# Changes to a minibinder against a Ligilactobacillus minor capsid protein

The target was a minor capsid protein from Ligilactobacillus.

Target sequence: MDLTEMLATKINEMQNLPYPCVINYLSENEGLAIYPVVGSATEFADWAGNLTKNIKYEIQMRGTDPQLCINTMWRIASMLDSLEKLDSKNGSYIFQDLNIDNEPSLTDADTSGHFQYTLGFSVQIYQTKGMLNNG

Starting binder: MLNQILAALERAGFVEIKSIEPKGSSIEIEIIIPEKNIRVIANFAKKLSGRYRANVQVFDLDSGMQLEVEVFREDTLDEAIDEALEFLQ

The predicted pose of the binder on its target:
């Protein structure tokens, strides 16, 4: 299932992003990352094995300029919140909706002057039995 | 926002409200439309843009298979409710 890759691609299409968004990796110094997180659930399943799922994600950003970090994170949140479609390249899911669950906030600061900001969101998708076998 | 949604659903008259769940900045309402044999999950939210979004998921009542999803984005809550109800009617 290529949902995470398509989300990262969409984020990386934004103009003036200070760092590329990387899947499952955030540098200790500075960077931008997307993570699938716990709390994802199958909301519905039918007798044919088709699923409606809610997939949860976090975006994390580290840097030395907290104003740049929070502004960038709000730009990402606004772009994601506006998405009406996000097609799979391999037909592994059908996008339905995206919701911001946790607005950008400071979640860590170290003694070297690095700040970490986090936002949380979830994606509603549909997967037929055929899509699950190909994904 | 809840009172507006409930008043509109009651006036519509073709839906049965099964449950209502506040979810932070959104409200999720489970609806049955017996005449069409469907179950509907309707979620209403105010987006970061200040517009209102109605997420309307339609399921076959017996199989649980998702039949349709529509997402409406309107400038007012009343418009979003009206689009959702028109879609379901």

All structures, and all gains, losses and neutral effects described here, were computational estimates rather than measurements.

## R39->L/K47->N/N55->H

The first candidate changed three binder strand residues: R39 grazed target F44, K47 formed a salt bridge with target D81, and N55 hydrogen-bonded to target D97. What the changes did, basically, was reduce predicted binding sharply. No reliable pose emerged. Losing partners for both aspartates may have mattered, but the effects could not be separated.

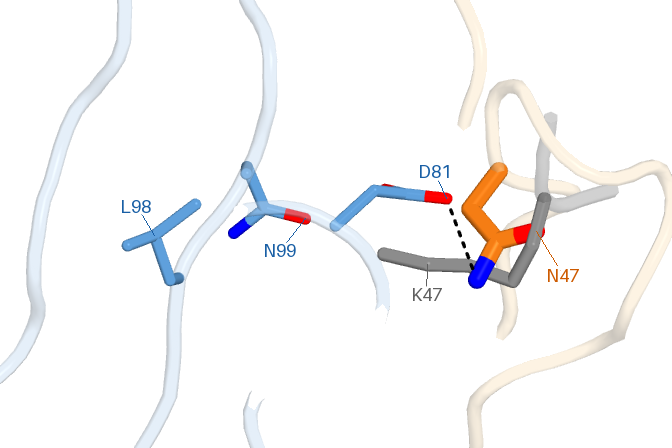
K47->N near target D81, L98 and N99, with the old side chain gray, the new orange and target residues blue. Here and below, any dashes link polar atoms that lie close in one sampled model; only those that persist from model to model count as bonds in the text.

## K47->S/R53->G/Q66->L

Binder K47 and R53 paired with target D81 and D97, while Q66 touched target T52 and Y126. Introduced together, these changes were a major setback for predicted binding. The placement became uncertain, plausibly because an acidic surface had lost its countercharges.

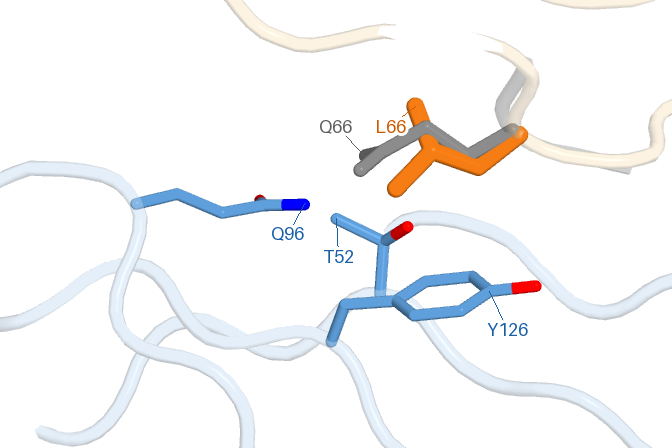
Q66->L with target T52, Q96 and Y126, the candidate overlaid on the earlier pose.

## R73->W

Binder R73, on strand 5, bonded to the target's L83 backbone, lay against E84 and paired with D97. Tryptophan here strengthened predicted binding, and the candidate became the baseline. W73 packed against target S82 and E84, while binder R53 settled against D97. A broad ring may have suited this edge, with R53 still compensating the acid.

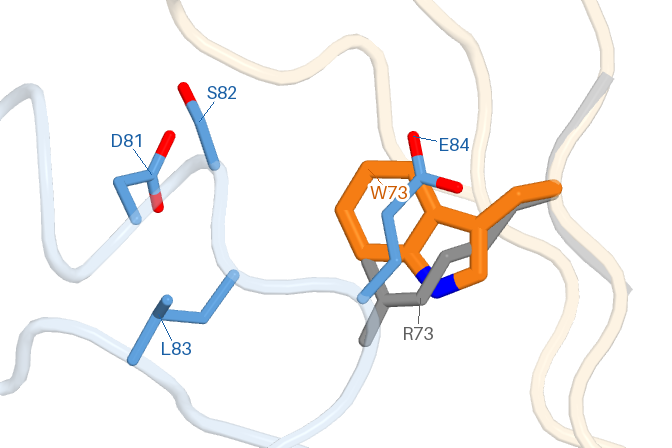
R73->W with target D81, S82, L83 and E84, the old binder overlaid on the new pose.

## K47->V/F59->P/V71->L

Binder K47 engaged target D81 and the L98 backbone, F59 rested on target F44, and V71 on target Q96. Should the binder carry all three changes, its affinity was predicted to fall steeply. No dependable pose was found. The lost charge and a proline within a strand were both plausible causes.

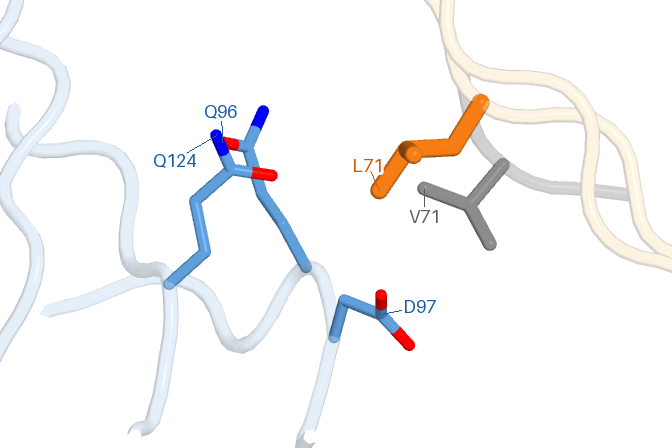
V71->L near target Q96, D97 and Q124.

## F59->W

Binder F59, on strand 4, packed against target F44. What tryptophan did to predicted binding was weaken it. The larger ring still met F44, and binder K47 gained a hydrogen bond to target N99, so the contacts did not explain the decline.

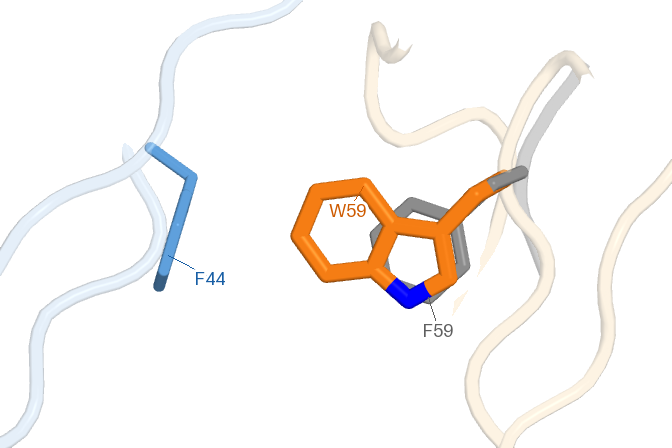
F59->W beside target F44.

## R53->T

Binder R53 lay along target D97, forming a salt bridge with it and a hydrogen bond to N99. Threonine, in essence, reduced predicted binding. It made no lasting target contact, probably being too short and lacking the charge, and binder V71 lost target Q96.

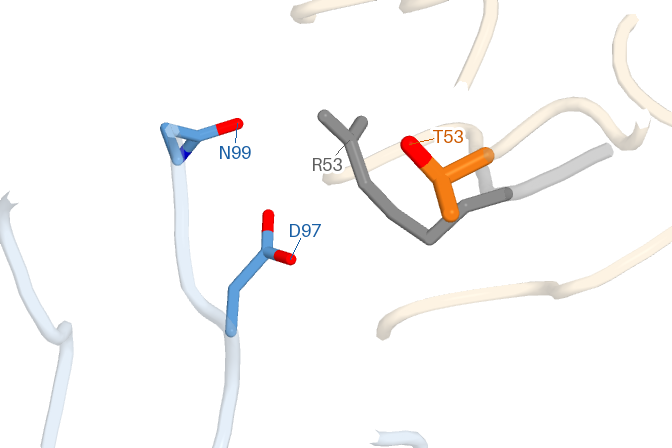
R53->T near target D97 and N99.

## K47->R

Binder K47, on strand 3, packed and paired with target D81 and bonded to the L98 backbone. Introduced here, arginine was a setback for predicted binding. It kept the polar links and added target D97 and N99, but no longer packed against D81. Lysine's fit may have mattered more than extra bonds.

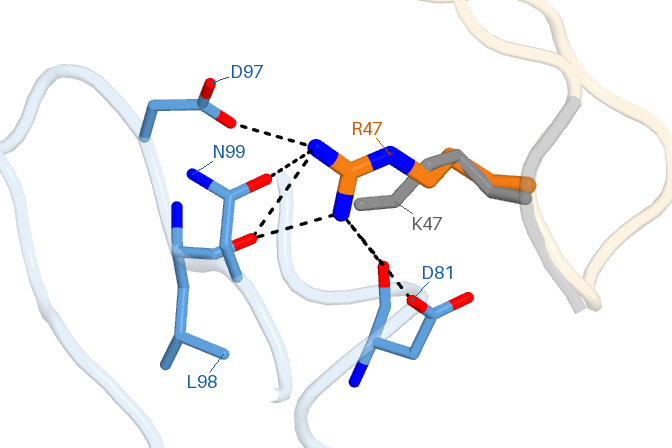
R47 replacing K47, with target D81, D97, L98 and N99.

## Q57->L

Binder Q57, on strand 4, lay against target F44. Leucine in this position weakened predicted binding. It still touched F44, but binder N55 lost its hydrogen bond to target D97, suggesting that glutamine helped organize the neighboring polar contacts.

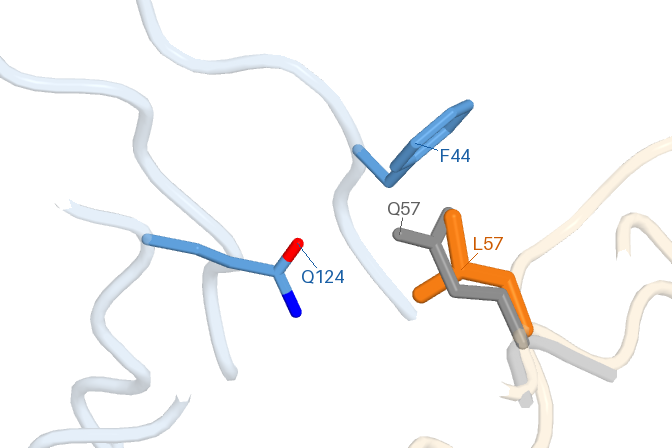
Q57->L near target F44 and Q124.

## N55->S

Binder N55 hydrogen-bonded to target D97 and Q124. With serine there, affinity was expected to fall sharply. The complex had no trustworthy pose. A short hydroxyl probably could not bridge the partners that the amide had reached.

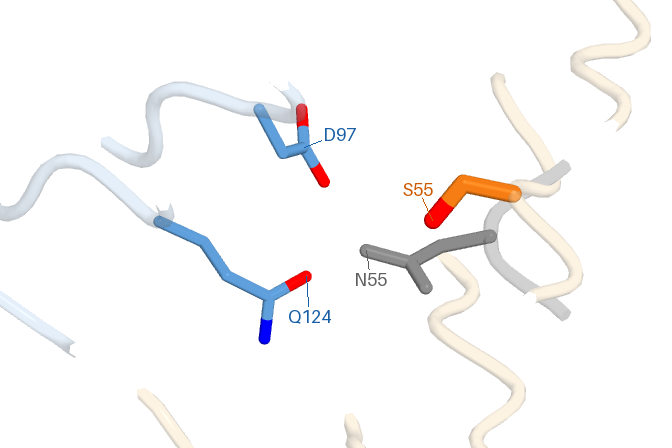
N55->S near target D97 and Q124.

## R53->K

This change retained the charge at binder R53, partner to target D97 and N99. What it did to modelled binding was weaken it. K53 kept both partners and reached the target's L98 backbone, but binder K47 lost that backbone bond and V71 moved from target Q96 to D97. Charge alone was apparently insufficient.

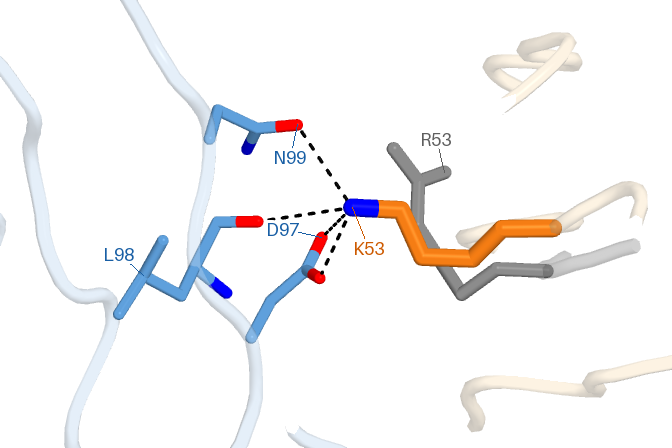
R53->K with target D97, L98 and N99.

## K47->E/L48->F/N55->L

Binder K47 and loop residue L48 both engaged target D81, while N55 bonded to target D97 and Q124. The combination, in short, greatly reduced predicted binding. The binder adopted a different pose, with E47 near the like-charged target E5, the F48 backbone bonded to E5, and L55 on target V22 and Y25. Charge reversal beside D81 may have disfavored the original site.

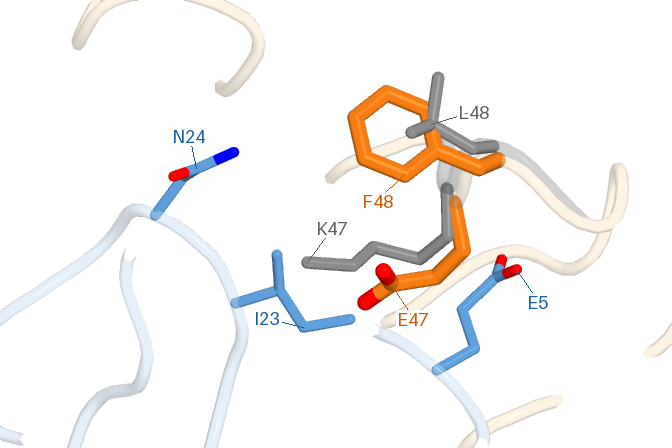
L48->F and K47->E with target E5, I23 and N24, the old binder overlaid on the new pose.

## K47->L/R53->I/N55->A

Binder K47, R53 and N55 supplied polar partners for target D81 and D97. Introduced together, the nonpolar replacements were a severe setback for predicted binding. No convincing pose remained, consistent with the cost of covering carboxylates without compensating bonds.

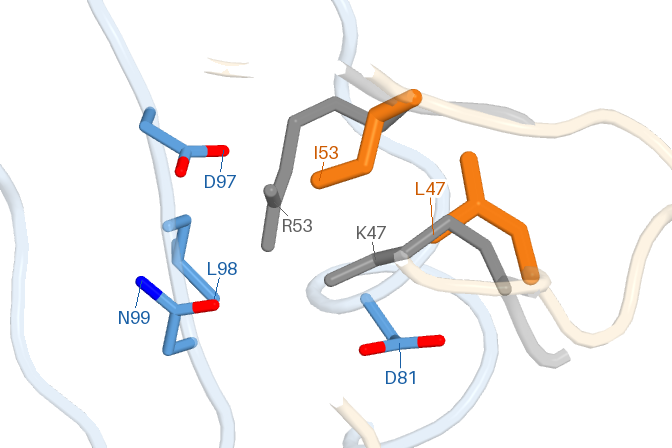
K47->L and R53->I with target D81, D97, L98 and N99, the candidate overlaid on the earlier pose.

## V71->Q

Binder V71, on strand 5, rested against target Q96. Glutamine there weakened predicted binding. Q71 reached target E84 and the Q96 backbone, but the pose shifted, and binder R51 lost its salt bridge to E84 and R53 its packing on D97. The longer side chain seemed to displace useful contacts.

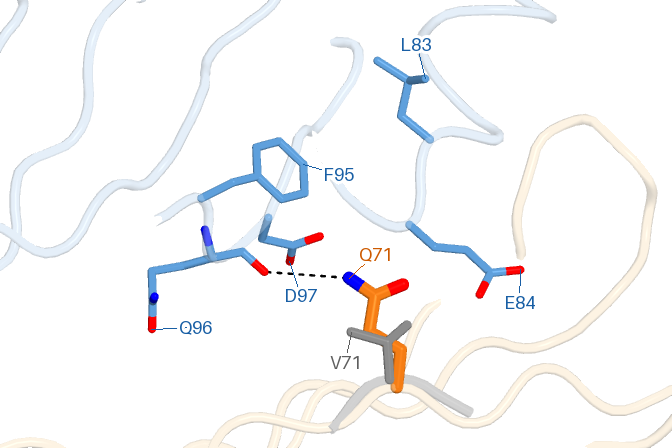
V71->Q with target L83, E84, F95, Q96 and D97, the old binder overlaid on the new pose.

## L48->M

Binder L48 packed against target helix residues S78 and D81, its backbone bonding to D81. Should the binder carry methionine, its affinity was predicted to rise, and this candidate became the baseline. M48 kept the same contacts, perhaps fitting more flexibly. Binder K47 gained target N99, although that bond had also appeared in poorer candidates.

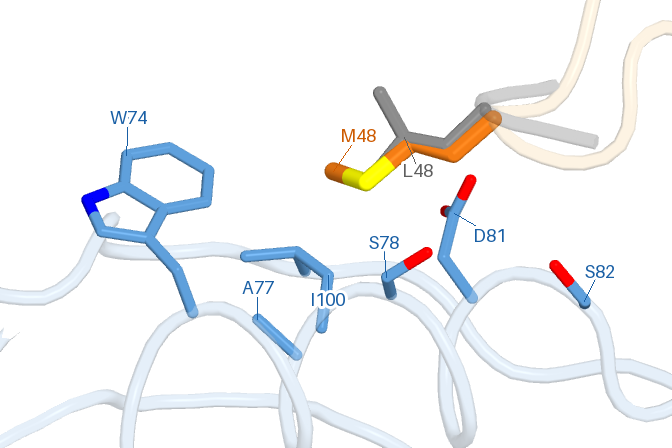
L48->M with target W74, A77, S78, D81, S82 and I100.

## V71->W

This change placed a large ring where binder V71 met target Q96. What it did to predicted binding was weaken it greatly. W71 touched target E84, K85, F95 and Q96, yet the pose shifted, again costing binder R51 its salt bridge and R53 its packing. As with glutamine, the position appeared to lack room.

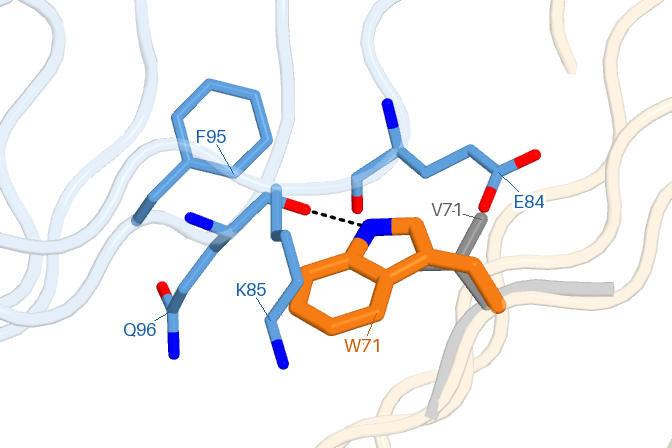
V71->W with target E84, K85, F95 and Q96, the old binder overlaid on the new pose.

## S49->N/R53->H/V69->L

The binder's S49 backbone bonded to target S82, R53 engaged target D97 and N99, and V69 touched target Q96. Essentially, the changes cut predicted binding sharply. N49 merely packed on S82, H53 kept only a hydrogen bond to D97, and L69 stayed on Q96 while V71 lost it. The missing salt bridge probably contributed.

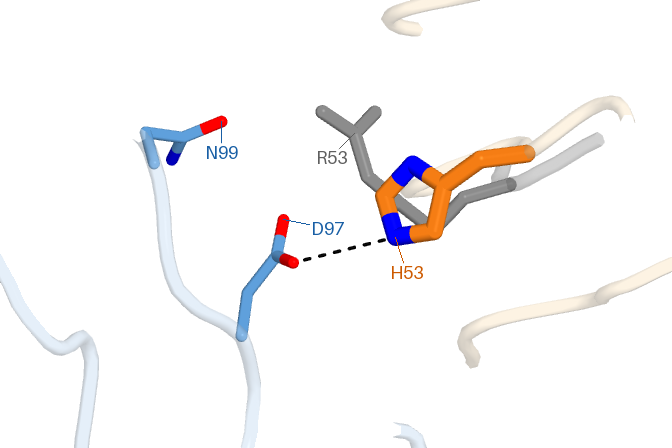
R53->H near target D97 and N99.

## M48->H/R53->K/Q66->L

Binder M48 lay on target S78 and D81, R53 paired with target D97, and Q66 touched target F44 and T52. Introduced together, these changes were a setback for computed binding. H48 added target W74 and a hydrogen bond to S78, K53 kept its partners, and L66 lost the T52 bond. Lysine had already been unfavorable alone, so histidine's effect remained unknown.

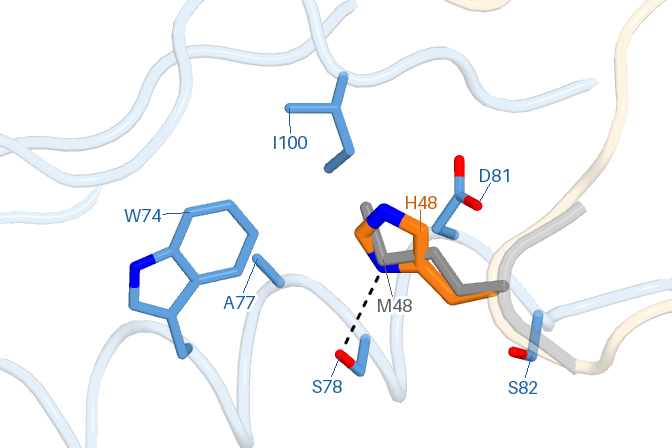
M48->H with target W74, A77, S78, D81, S82 and I100.

## R11->G/M48->S/M65->R

Binder R11, in helix 1, had no persistent target contact; M48 touched target S78 and D81, and loop residue M65 touched target D46 and W47. These changes strengthened predicted binding, and all three entered the baseline. S48 added a side-chain hydrogen bond to D81, R65 packed only on W47, and G11 made no steady contact. The new bond may have helped, but no change was tested alone.

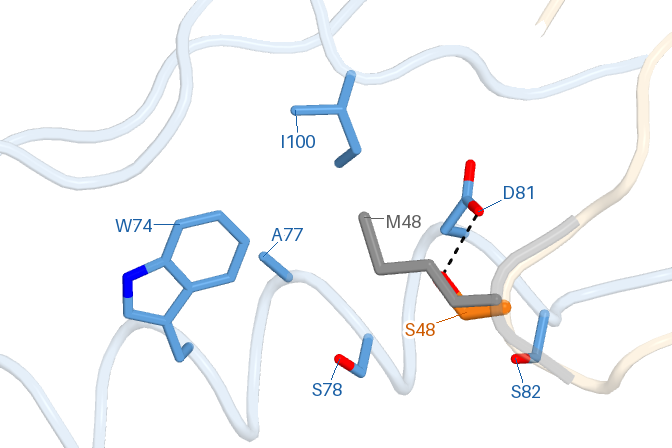
M48->S with target W74, A77, S78, D81, S82 and I100.

## N55->H

Binder N55 still bridged target D97 and Q124. With histidine there, affinity was expected to fall. H55 retained Q124 but lost D97, suggesting that the ring could not reproduce the amide's geometry.

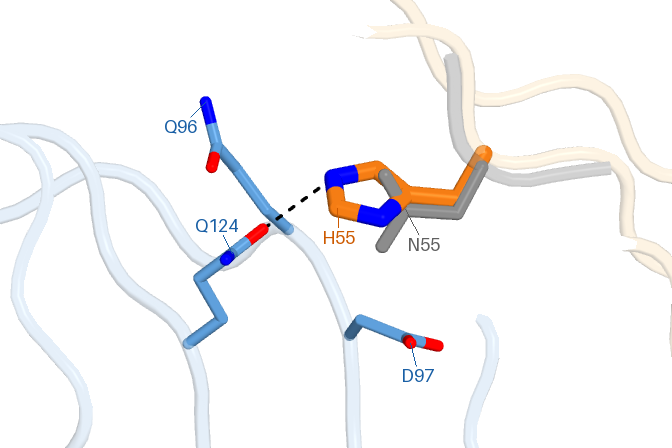
N55->H near target Q96, D97 and Q124.

## The resulting design

The best design carried R11->G/L48->S/M65->R/R73->W. Its predicted binding was far better than that of the starting binder, and its interface was modelled with confidence.

Final binder: MLNQILAALEGAGFVEIKSIEPKGSSIEIEIIIPEKNIRVIANFAKKSSGRYRANVQVFDLDSGRQLEVEVFWEDTLDEAIDEALEFLQ

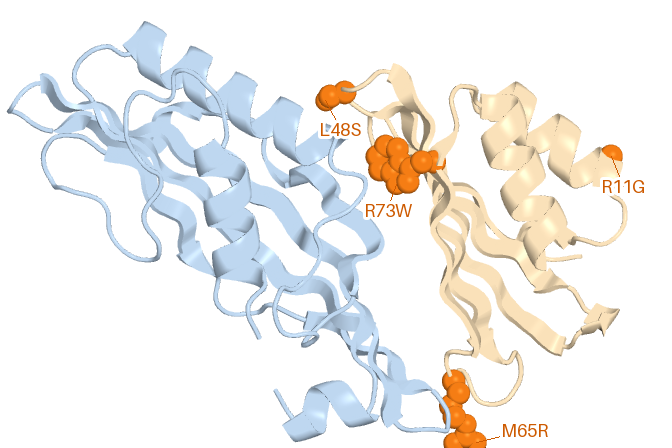
The final complex, with the target pale blue, the binder pale orange and changed side chains as orange spheres.

## What the target required

The predictions favored specific polar partners for the target's acids: binder lysine 47 at D81, arginine 53 at D97 and N99, and asparagine 55 between D97 and Q124. Even conservative replacements fared worse. Binder R51 paired with target E84, and position 48 kept a backbone bond to D81, with serine in the best combination.

Around this core, the models preferred tryptophan at binder position 73 against target L83 and E84, compact valine at 71 against Q96, phenylalanine at 59 against F44, and glutamine at 57. Binder Q66, R65 and V69 also contacted the target, though none was tested alone. The predictions argued against stripping the polar core, enlarging position 71, or assuming that more contacts meant tighter binding.